# Fitting a nanobody to a bacterial cupin

The nanobody covers a patch of strands and loops on its target, a bacterial ChrR-like cupin domain-containing protein. This surface includes a stretch rich in proline and methionine, several arginines, and a mix of hydrophobic and polar side chains.

Target sequence: MELHADLSHRALLDTSALAWMPSPMAGVERRLLDRRGGEVARATSIVRYAPGSRFERHVHGGGEEILVLDGVFQDEQGSYPAGSWLRNPPGSVHRPWSEVGCTIWVKTGHLPATLGPDGSEA

Starting nanobody: EVQLVESGGGVVQPGRSLRLSCAASGFTISDYWMHWVRQAPGKGLEWIGNIDSDGTTKYNPSLKSLVTISRDDSTNTLYLQMNSLRAEDTAIYYCARAPKKDEGGDPHDFDDYWGKGTLVTVSS

Structure prediction before any mutation:
Amino acid sequence: MELHADLSHRALLDTSALAWMPSPMAGVERRLLDRRGGEVARATSIVRYAPGSRFERHVHGGGEEILVLDGVFQDEQGSYPAGSWLRNPPGSVHRPWSEVGCTIWVKTGHLPATLGPDGSEA
Amino acid sequence: EVQLVESGGGVVQPGRSLRLSCAASGFTISDYWMHWVRQAPGKGLEWIGNIDSDGTTKYNPSLKSLVTISRDDSTNTLYLQMNSLRAEDTAIYYCARAPKKDEGGDPHDFDDYWGKGTLVTVSS
């Protein structure tokens, strides 16, 4: 599915008006903002974790960026209260959880899979 | 190959009912959570509801009285029944397959598969 996928056009949403979309992962709900499909899908969403949510270790093949909007987001490296911003590079692995619950903005699959010798996108 | 094909859209008068179908191939529909979502012109996605692998349905509270989701496992088909249609129900309607429960997925993983959508126009 393509959602606001033409990056040459402005997108504007009231995200508070979007319904929460449940998932089979207990305690996880989403509001989808944009998506571009393909072999490497790229997506932006707002994700809500119920208190006590815990998840298995994951690989982020296209990387991810997270802004914590409310509550506390956690992984093996620390705890990130509201206002925290994180970048997990392509190929990184972590186990996410949230003891108190949280809401995050997250973008996935958008980071370059490889870099040239100078760190530029190959 | 995984495919989702929505059908049953078209032009319909306000107050009427319409049933949409989502034919699934390449996987068994009862193994997954399946969703209906819609996008009105110039708006973001609106989640309508889902049916889980056990057959339990949940609905967007704002639409709960107007819609019913069902599944026919023998034909591998998901359905959306919509009643008392209004002009604001004009949208592209999509079905979507969520990841399997307990597959250890990243909660930030997006759904892998969405249909192309079917257009419903509610017009007098």
């Amino acid at each position: 599915m393509e959602l606001h996928a033409d990056l040459s056009h402005r997108a504007l949403l009231d995200t508070s008006a979007l319904a929460w979309m449940p998932s089979p992962m207990a305690g996880v709900e989403r509001r989808l903002l944009d998506r571009r499909g393909g072999e490497v899908a790229r997506a932006t969403s707002i994700v809500r974790y119920a208190p006590g949510s815990r998840f298995e270790r994951h690989v982020h093949g296209g990387g991810e960026e997270i802004l914590v909007l409310d509550g506390v987001f956690q992984d093996e490296q620390g705890s990130y209260p509201a206002g925290s911003w994180l970048r997990n590079p392509p190929g990184s692995v972590h186990r996410p959880w949230s003891e108190v619950g949280c809401t995050i903005w997250v973008k996935t699959g958008h980071l370059p899979a490889t870099l040239g010798p100078d760190g530029s996108e190959a | 190959e995984v495919q989702l094909v929505e059908s049953g859209g078209g032009v319909v008068q306000p107050g009427r009912s319409l049933r949409l179908s989502c034919a699934a191939s390449g996987f068994t529909i009862s193994d997954y959570w399946m969703h209906w979502v819609r996008q009105a012109p110039g708006k973001g996605l609106e989640w309508i509801g889902n049916i889980d692998s056990d057959g339990t349905t949940k609905y967007n509270p704002s639409l709960k009285s107007l819609v019913t989701i069902s599944r026919d496992d023998s034909t591998n088909t998901l359905y959306l029944q919509m009643n008392s249609l209004r002009a604001e129900d004009t949208a592209i309607y999509y079905c979507a397959r969520a990841p399997k429960k307990d597959e250890g997925g990243d909660p930030h993983d997006f759904d892998d598969y969405w249909g192309k959508g079917t257009l419903v126009t509610v017009s007098s």

All structures and binding changes here are computed predictions, not measurements. Each variant is built on the best design so far, the parent. Numbering is sequential along each chain, and residues are the nanobody's unless assigned to the target.

## G104T/D106I

Does G104T/D106I strengthen, weaken or preserve binding? It weakens it, by this prediction. In the parent's CDR3 loop, G104 grazes target H58, while D106 rests against it and hydrogen-bonds to target H60. Isoleucine's side chain cannot make that bond, but the variant has no reliable pose to confirm a cause.

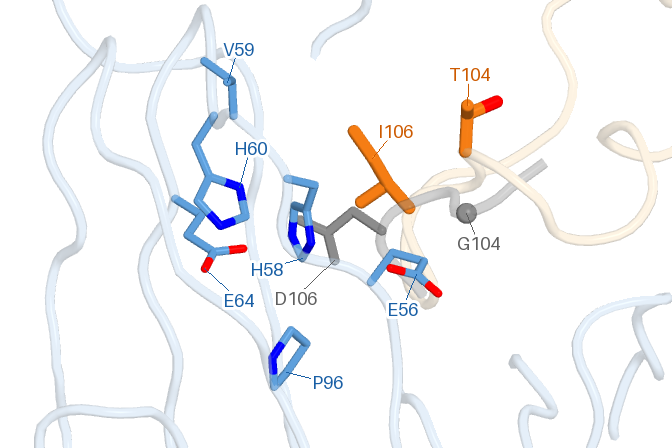
G104T/D106I, with old side chains gray, new ones orange, and target residues including H58 and H60 blue. The close-ups each come from a single predicted structure, whose polar contacts are dashed; the text goes by what most predictions agree on, which may be fewer bonds.

## D54G/D111F

Is binding better or worse with D54G/D111F? Neither; it is predicted to be about equal, so the parent stays. Position 54 in CDR2 makes no lasting contact either way. Unlike the aspartate, F111 meets target M21 and forms a backbone hydrogen bond with target R35. Losses elsewhere, including H35 against target M21, may cancel the gains.

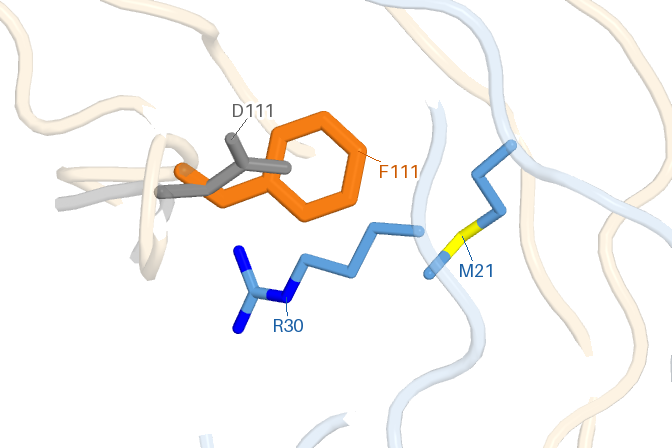
D111F with target M21 and R30.

## E103K/D106P

True or false: E103K/D106P changes binding very little? False; predicted binding deteriorates. E103 has no steady partner, while proline removes the side chain bonded to target H60 and may constrain the loop. No dependable pose emerges to check this.

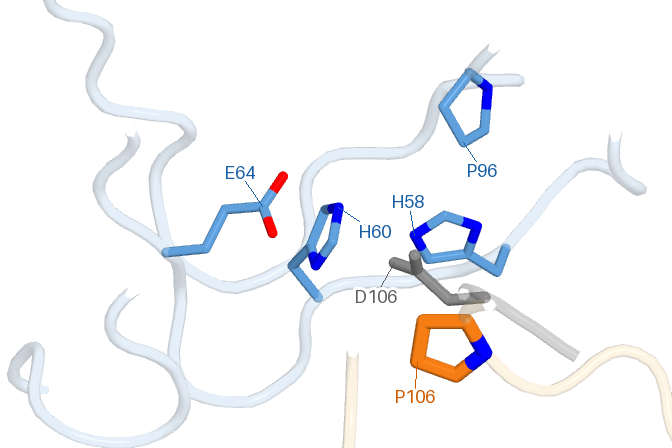
D106P with target H58, H60, E64 and P96.

## A98D/G105H

What is your estimate for A98D/G105H? Predicted binding strengthens, and this becomes the parent. At the base of CDR3, D98 keeps alanine's contact with target P24 and adds a salt bridge to target R30. H105 only brushes target H58, where glycine makes a backbone hydrogen bond, so the charge pair seems the likelier contributor, though neither substitution is tested alone.

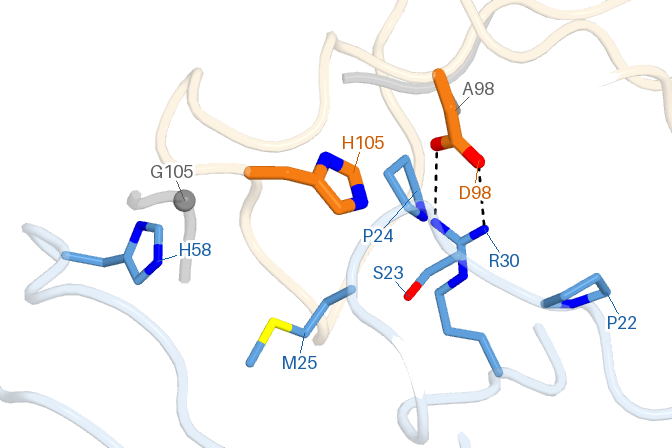
A98D/G105H with target P24, R30 and H58.

## D98A/E103D/H105G/D111F

Does D98A/E103D/H105G/D111F leave binding better or worse? Far worse, in the prediction, with no trustworthy pose. E103 and D111 have little contact to lose, so undoing the previous pair, salt bridge included, is a plausible cause.

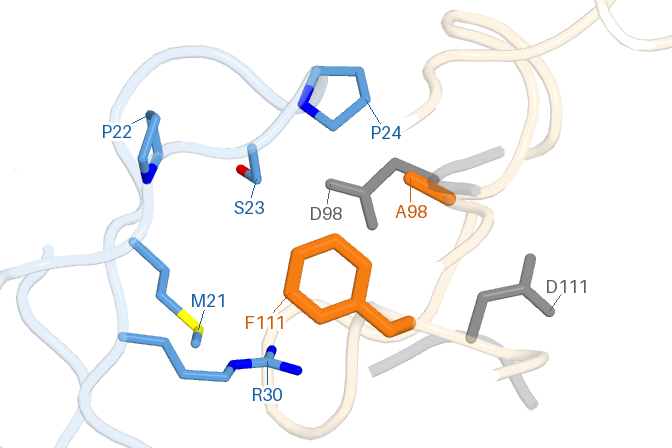
D98A/D111F with target M21, P24 and R30.

## G104Q/D111F

Is it true that G104Q/D111F makes little difference? No; predicted binding improves, and both substitutions carry forward. G104 and D111 only skim target H58 and R35, respectively, whereas Q104 lies against target M25 and F111 against target M21. Covering these methionines probably buries more nonpolar surface.

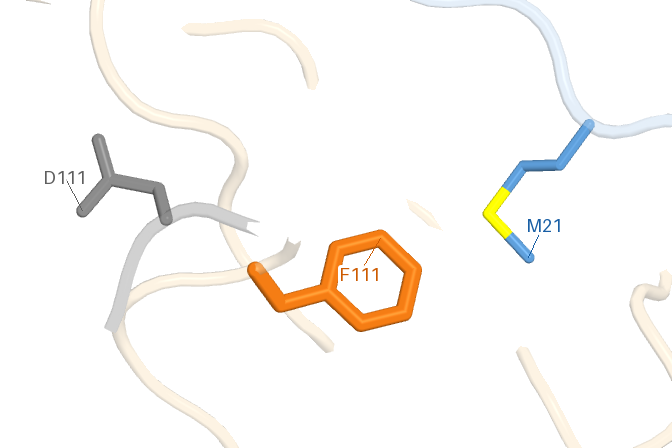
D111F with target M21.

## H35Y/F110V

Will H35Y/F110V strengthen, weaken or preserve binding? It is predicted to preserve it, and the parent stays. In CDR1, Y35 retains target M21 and adds hydrogen bonds to the target's R30 and P22 backbone. V110 trades target L32 for contacts with target R30 and R35. Polar gains may balance lost hydrophobic contact.

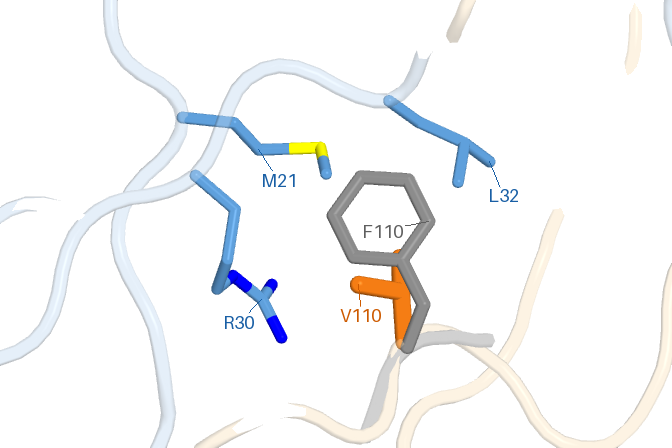
F110V with target M21, R30 and L32.

## D98A/H105D

Better or worse with D98A/H105D? Predicted binding is far worse. Alanine cannot form the salt bridge to target R30, and aspartate adds charge where the parent's backbone bonds to target H58. Either could hurt, and the variant cannot be placed with confidence.

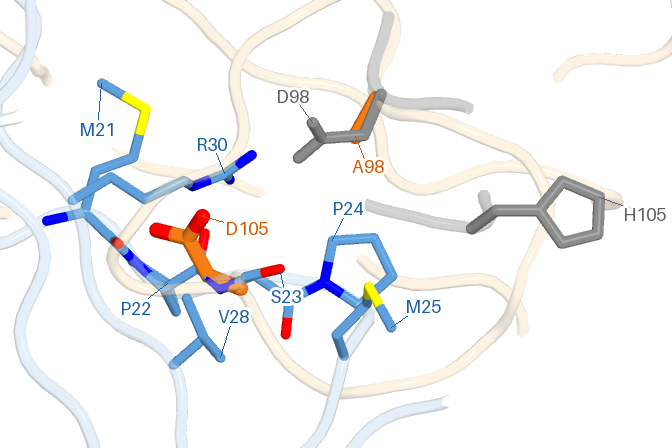
D98A/H105D laid onto the parent's pose, with target P24, M25 and R30.

## W33L/H35F/P107Y/F110L

True or false: W33L/H35F/P107Y/F110L leaves binding much the same? False; computed binding falls sharply. L33 loses tryptophan's coverage of target P22 to P24, F35 shifts from target M21 to P22, and L110 retains target L32.

Y107 reaches target V47 and hydrogen-bonds to target Y49, just as H108 loses those interactions. The bulky tyrosine may be displacing its neighbor.

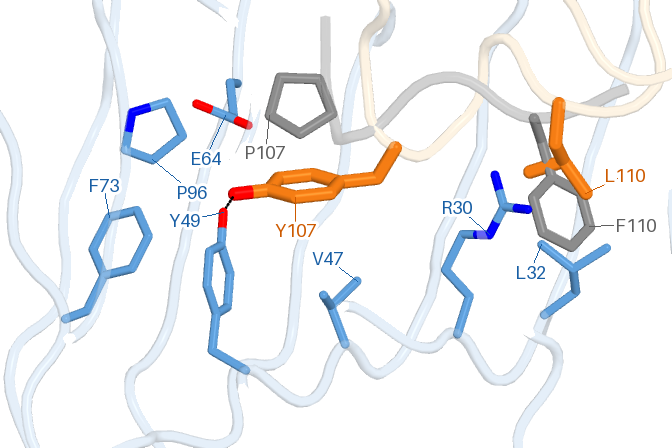
P107Y/F110L, with the parent laid onto the new pose, near target L32, V47 and Y49.

## D98A/D112F

How would you expect D98A/D112F to affect binding? It weakens it greatly, by this prediction. F112 reaches target E39, where aspartate has no stable contact. A98 still touches target P24 but loses the salt bridge to target R30, suggesting that packing alone is a poor replacement.

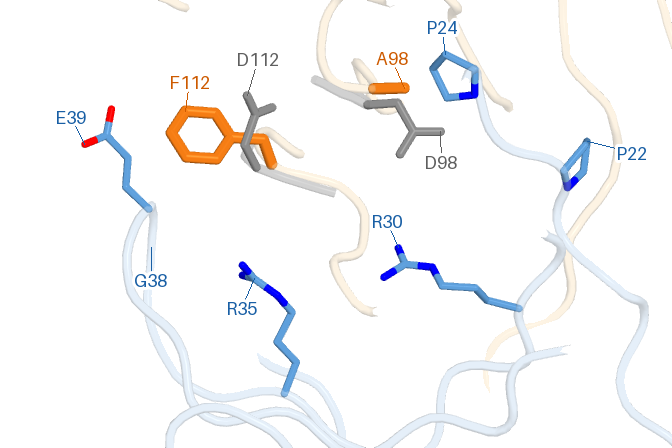
D98A/D112F with target P24, R30 and E39.

## K100P/D106P

Does K100P/D106P bind better or worse than the parent? Worse, as modelled. Position 100 has no steady contact before or after. P106 stays against target H58 but loses aspartate's hydrogen bond to it, and H108 loses packing against target Y49 and I104. The prolines may bend CDR3 unfavorably.

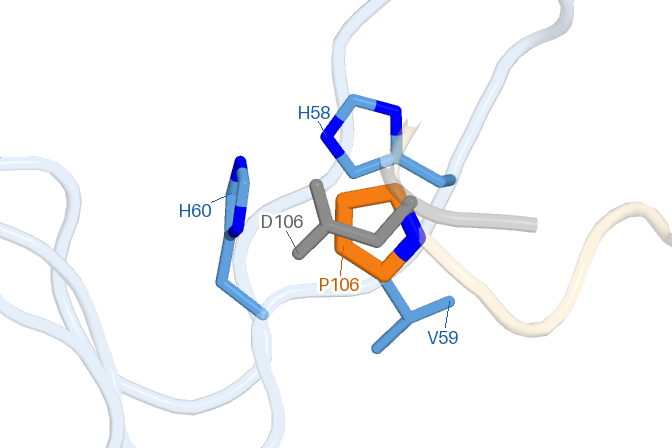
D106P with target H58, V59 and H60.

## N50L/D98L/D106Q/F111W

Is binding nearly unchanged by N50L/D98L/D106Q/F111W? No; it is predicted to deteriorate greatly. L50 settles onto target P22 and W111 adds target L32, but L98 cannot pair with target R30. Q106 makes only glancing contacts, and H108 loses its hydrogen bond to target Y49. Extra hydrophobic contact apparently cannot repay the polar losses.

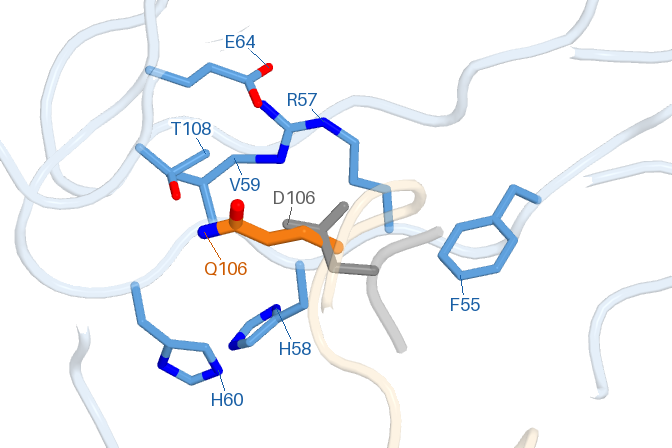
D106Q with target F55, H58, H60 and E64.

## N50L/K101P/D102K/D106G

Does N50L/K101P/D102K/D106G strengthen, weaken or preserve binding? It strengthens predicted binding and becomes the parent. L50 and P101 turn light touches into packing against target P22 and P24, respectively, while position 102 remains without a steady partner.

G106 hydrogen-bonds to target H58 through its backbone and removes a negative charge near target E64. Closer nonpolar fit and reduced repulsion may both contribute.

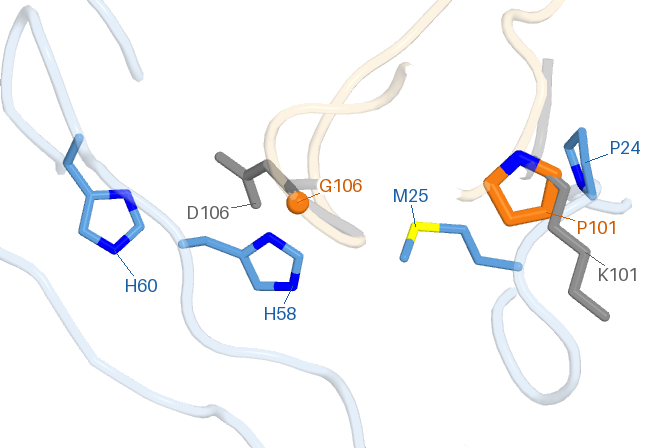
K101P/D106G with target P24, M25, H58 and H60.

## Q104M/F110Y

Is Q104M/F110Y better or worse? Neither; predicted binding is about equal, so the parent stays. M104 keeps target M25 and adds target P24. Y110 holds target L32 but exchanges phenylalanine's other partners for target R35 and A43, apparently an even trade overall.

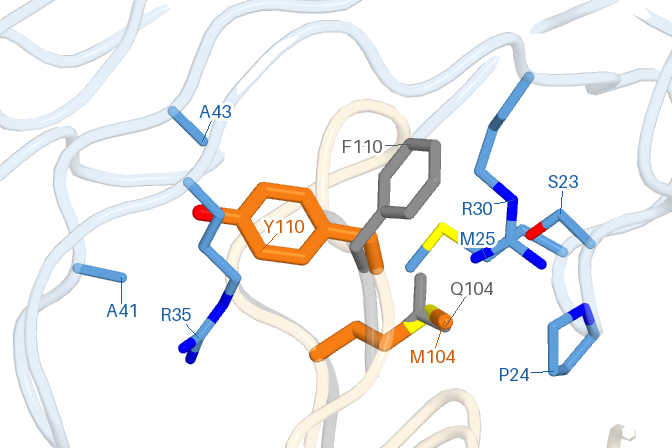
Q104M/F110Y with target P24, M25, R35 and A43.

## L50W/D109Q

True or false: L50W/D109Q hardly matters? False; modelled binding declines. W50 spreads from target P22 across S23 and P24, while W33 loses the first two, suggesting that the tryptophans compete for space. Q109 keeps the backbone hydrogen bond to target R30 but gives up a complementary charge.

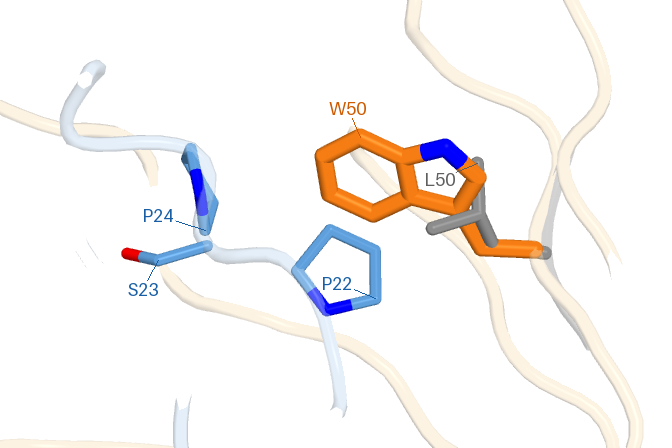
L50W with target P22, S23 and P24.

## P99L/P101V

What would you estimate for P99L/P101V? Predicted binding weakens. Position 99 only grazes target P24 either way, but V101 loses proline's packing there. Removing both prolines may also loosen the loop, outweighing new contacts from Q104 and H105.

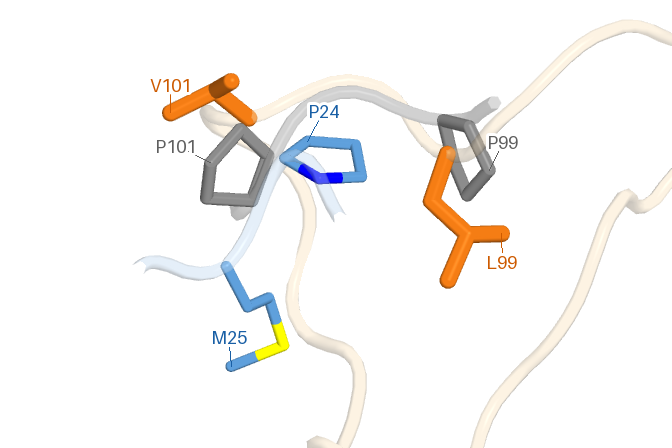
P99L/P101V with target P24 and M25.

## P101G/F110L

Does P101G/F110L help or hurt? It hurts predicted binding. G101 leaves target P24 and merely brushes target M25. L110 keeps target R30 and L32 but loses target M21, R31 and S45. Both smaller residues seem to leave surface uncovered.

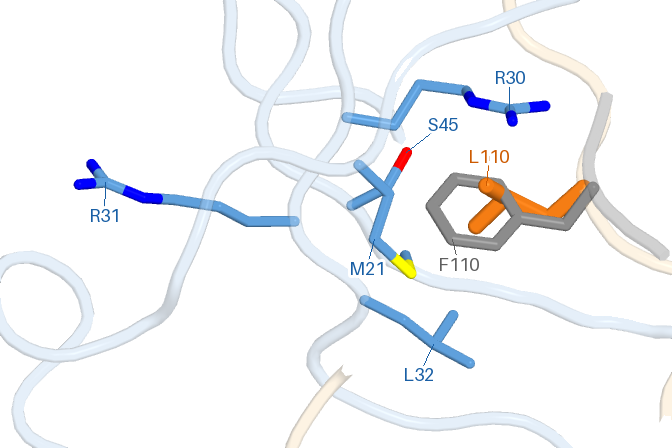
F110L with target M21, R30, R31, L32 and S45.

## W33I/D98Y

Is it true that W33I/D98Y changes little? No; predicted binding is far worse. The substitutions remove the broad ring over target P22 to P24 and the charge paired with target R30. Without a reliable pose, blaming either remains an inference.

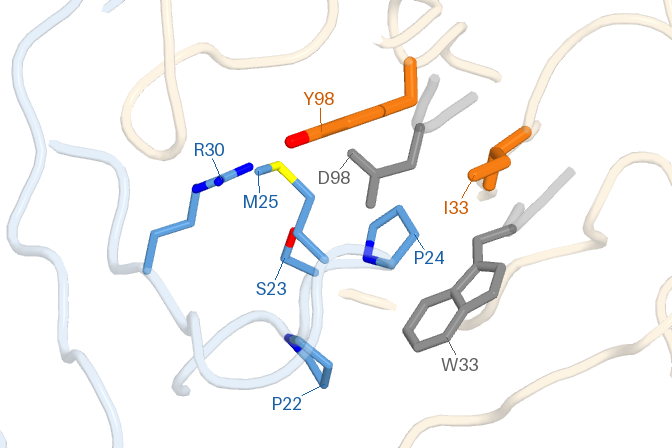
W33I/D98Y with target P22, S23, P24 and R30.

## The resulting design

The best design carries N50L/A98D/K101P/D102K/G104Q/G105H/D106G/D111F. It is predicted to bind far better than the start, with a confidently modelled interface.

Final sequence: EVQLVESGGGVVQPGRSLRLSCAASGFTISDYWMHWVRQAPGKGLEWIGLIDSDGTTKYNPSLKSLVTISRDDSTNTLYLQMNSLRAEDTAIYYCARDPKPKEQHGPHDFFDYWGKGTLVTVSS

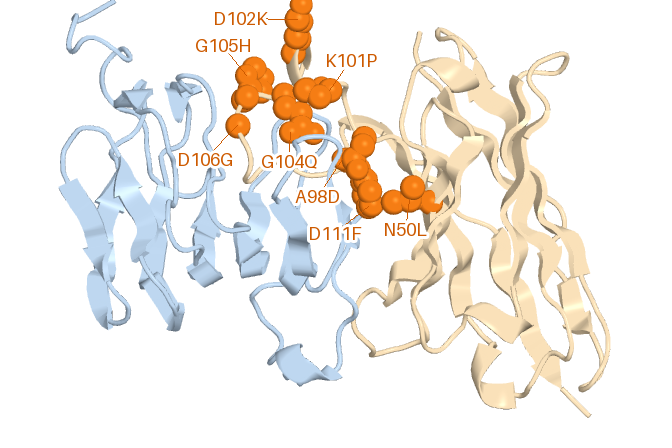
The final complex, with the target pale blue, the nanobody pale orange and substituted side chains as orange spheres.

## What this target wants

The predictions favor aspartate at 98, opposite target R30. Every variant replacing it fares far worse, although each also carries other substitutions.

Along target M21 to M25, they favor largely nonpolar coverage from W33, W47, L50, P101 and F111, with glutamine or methionine at 104. Phenylalanine or tyrosine suits position 110 against target L32. Valine is also tolerated there alongside H35Y, while both leucine variants lose ground.

Further along CDR3, the favored design bonds to target H58 through the backbones of H105 and G106. P107 sits against target Y49 and F55, and H108 hydrogen-bonds to target Y49 and E64.

With the caveat that substitutions always come in groups, the predictions argue against removing the charge at 98, shrinking W33, replacing P101, putting large aromatics at 50 or 107, and placing isoleucine, proline or glutamine at 106.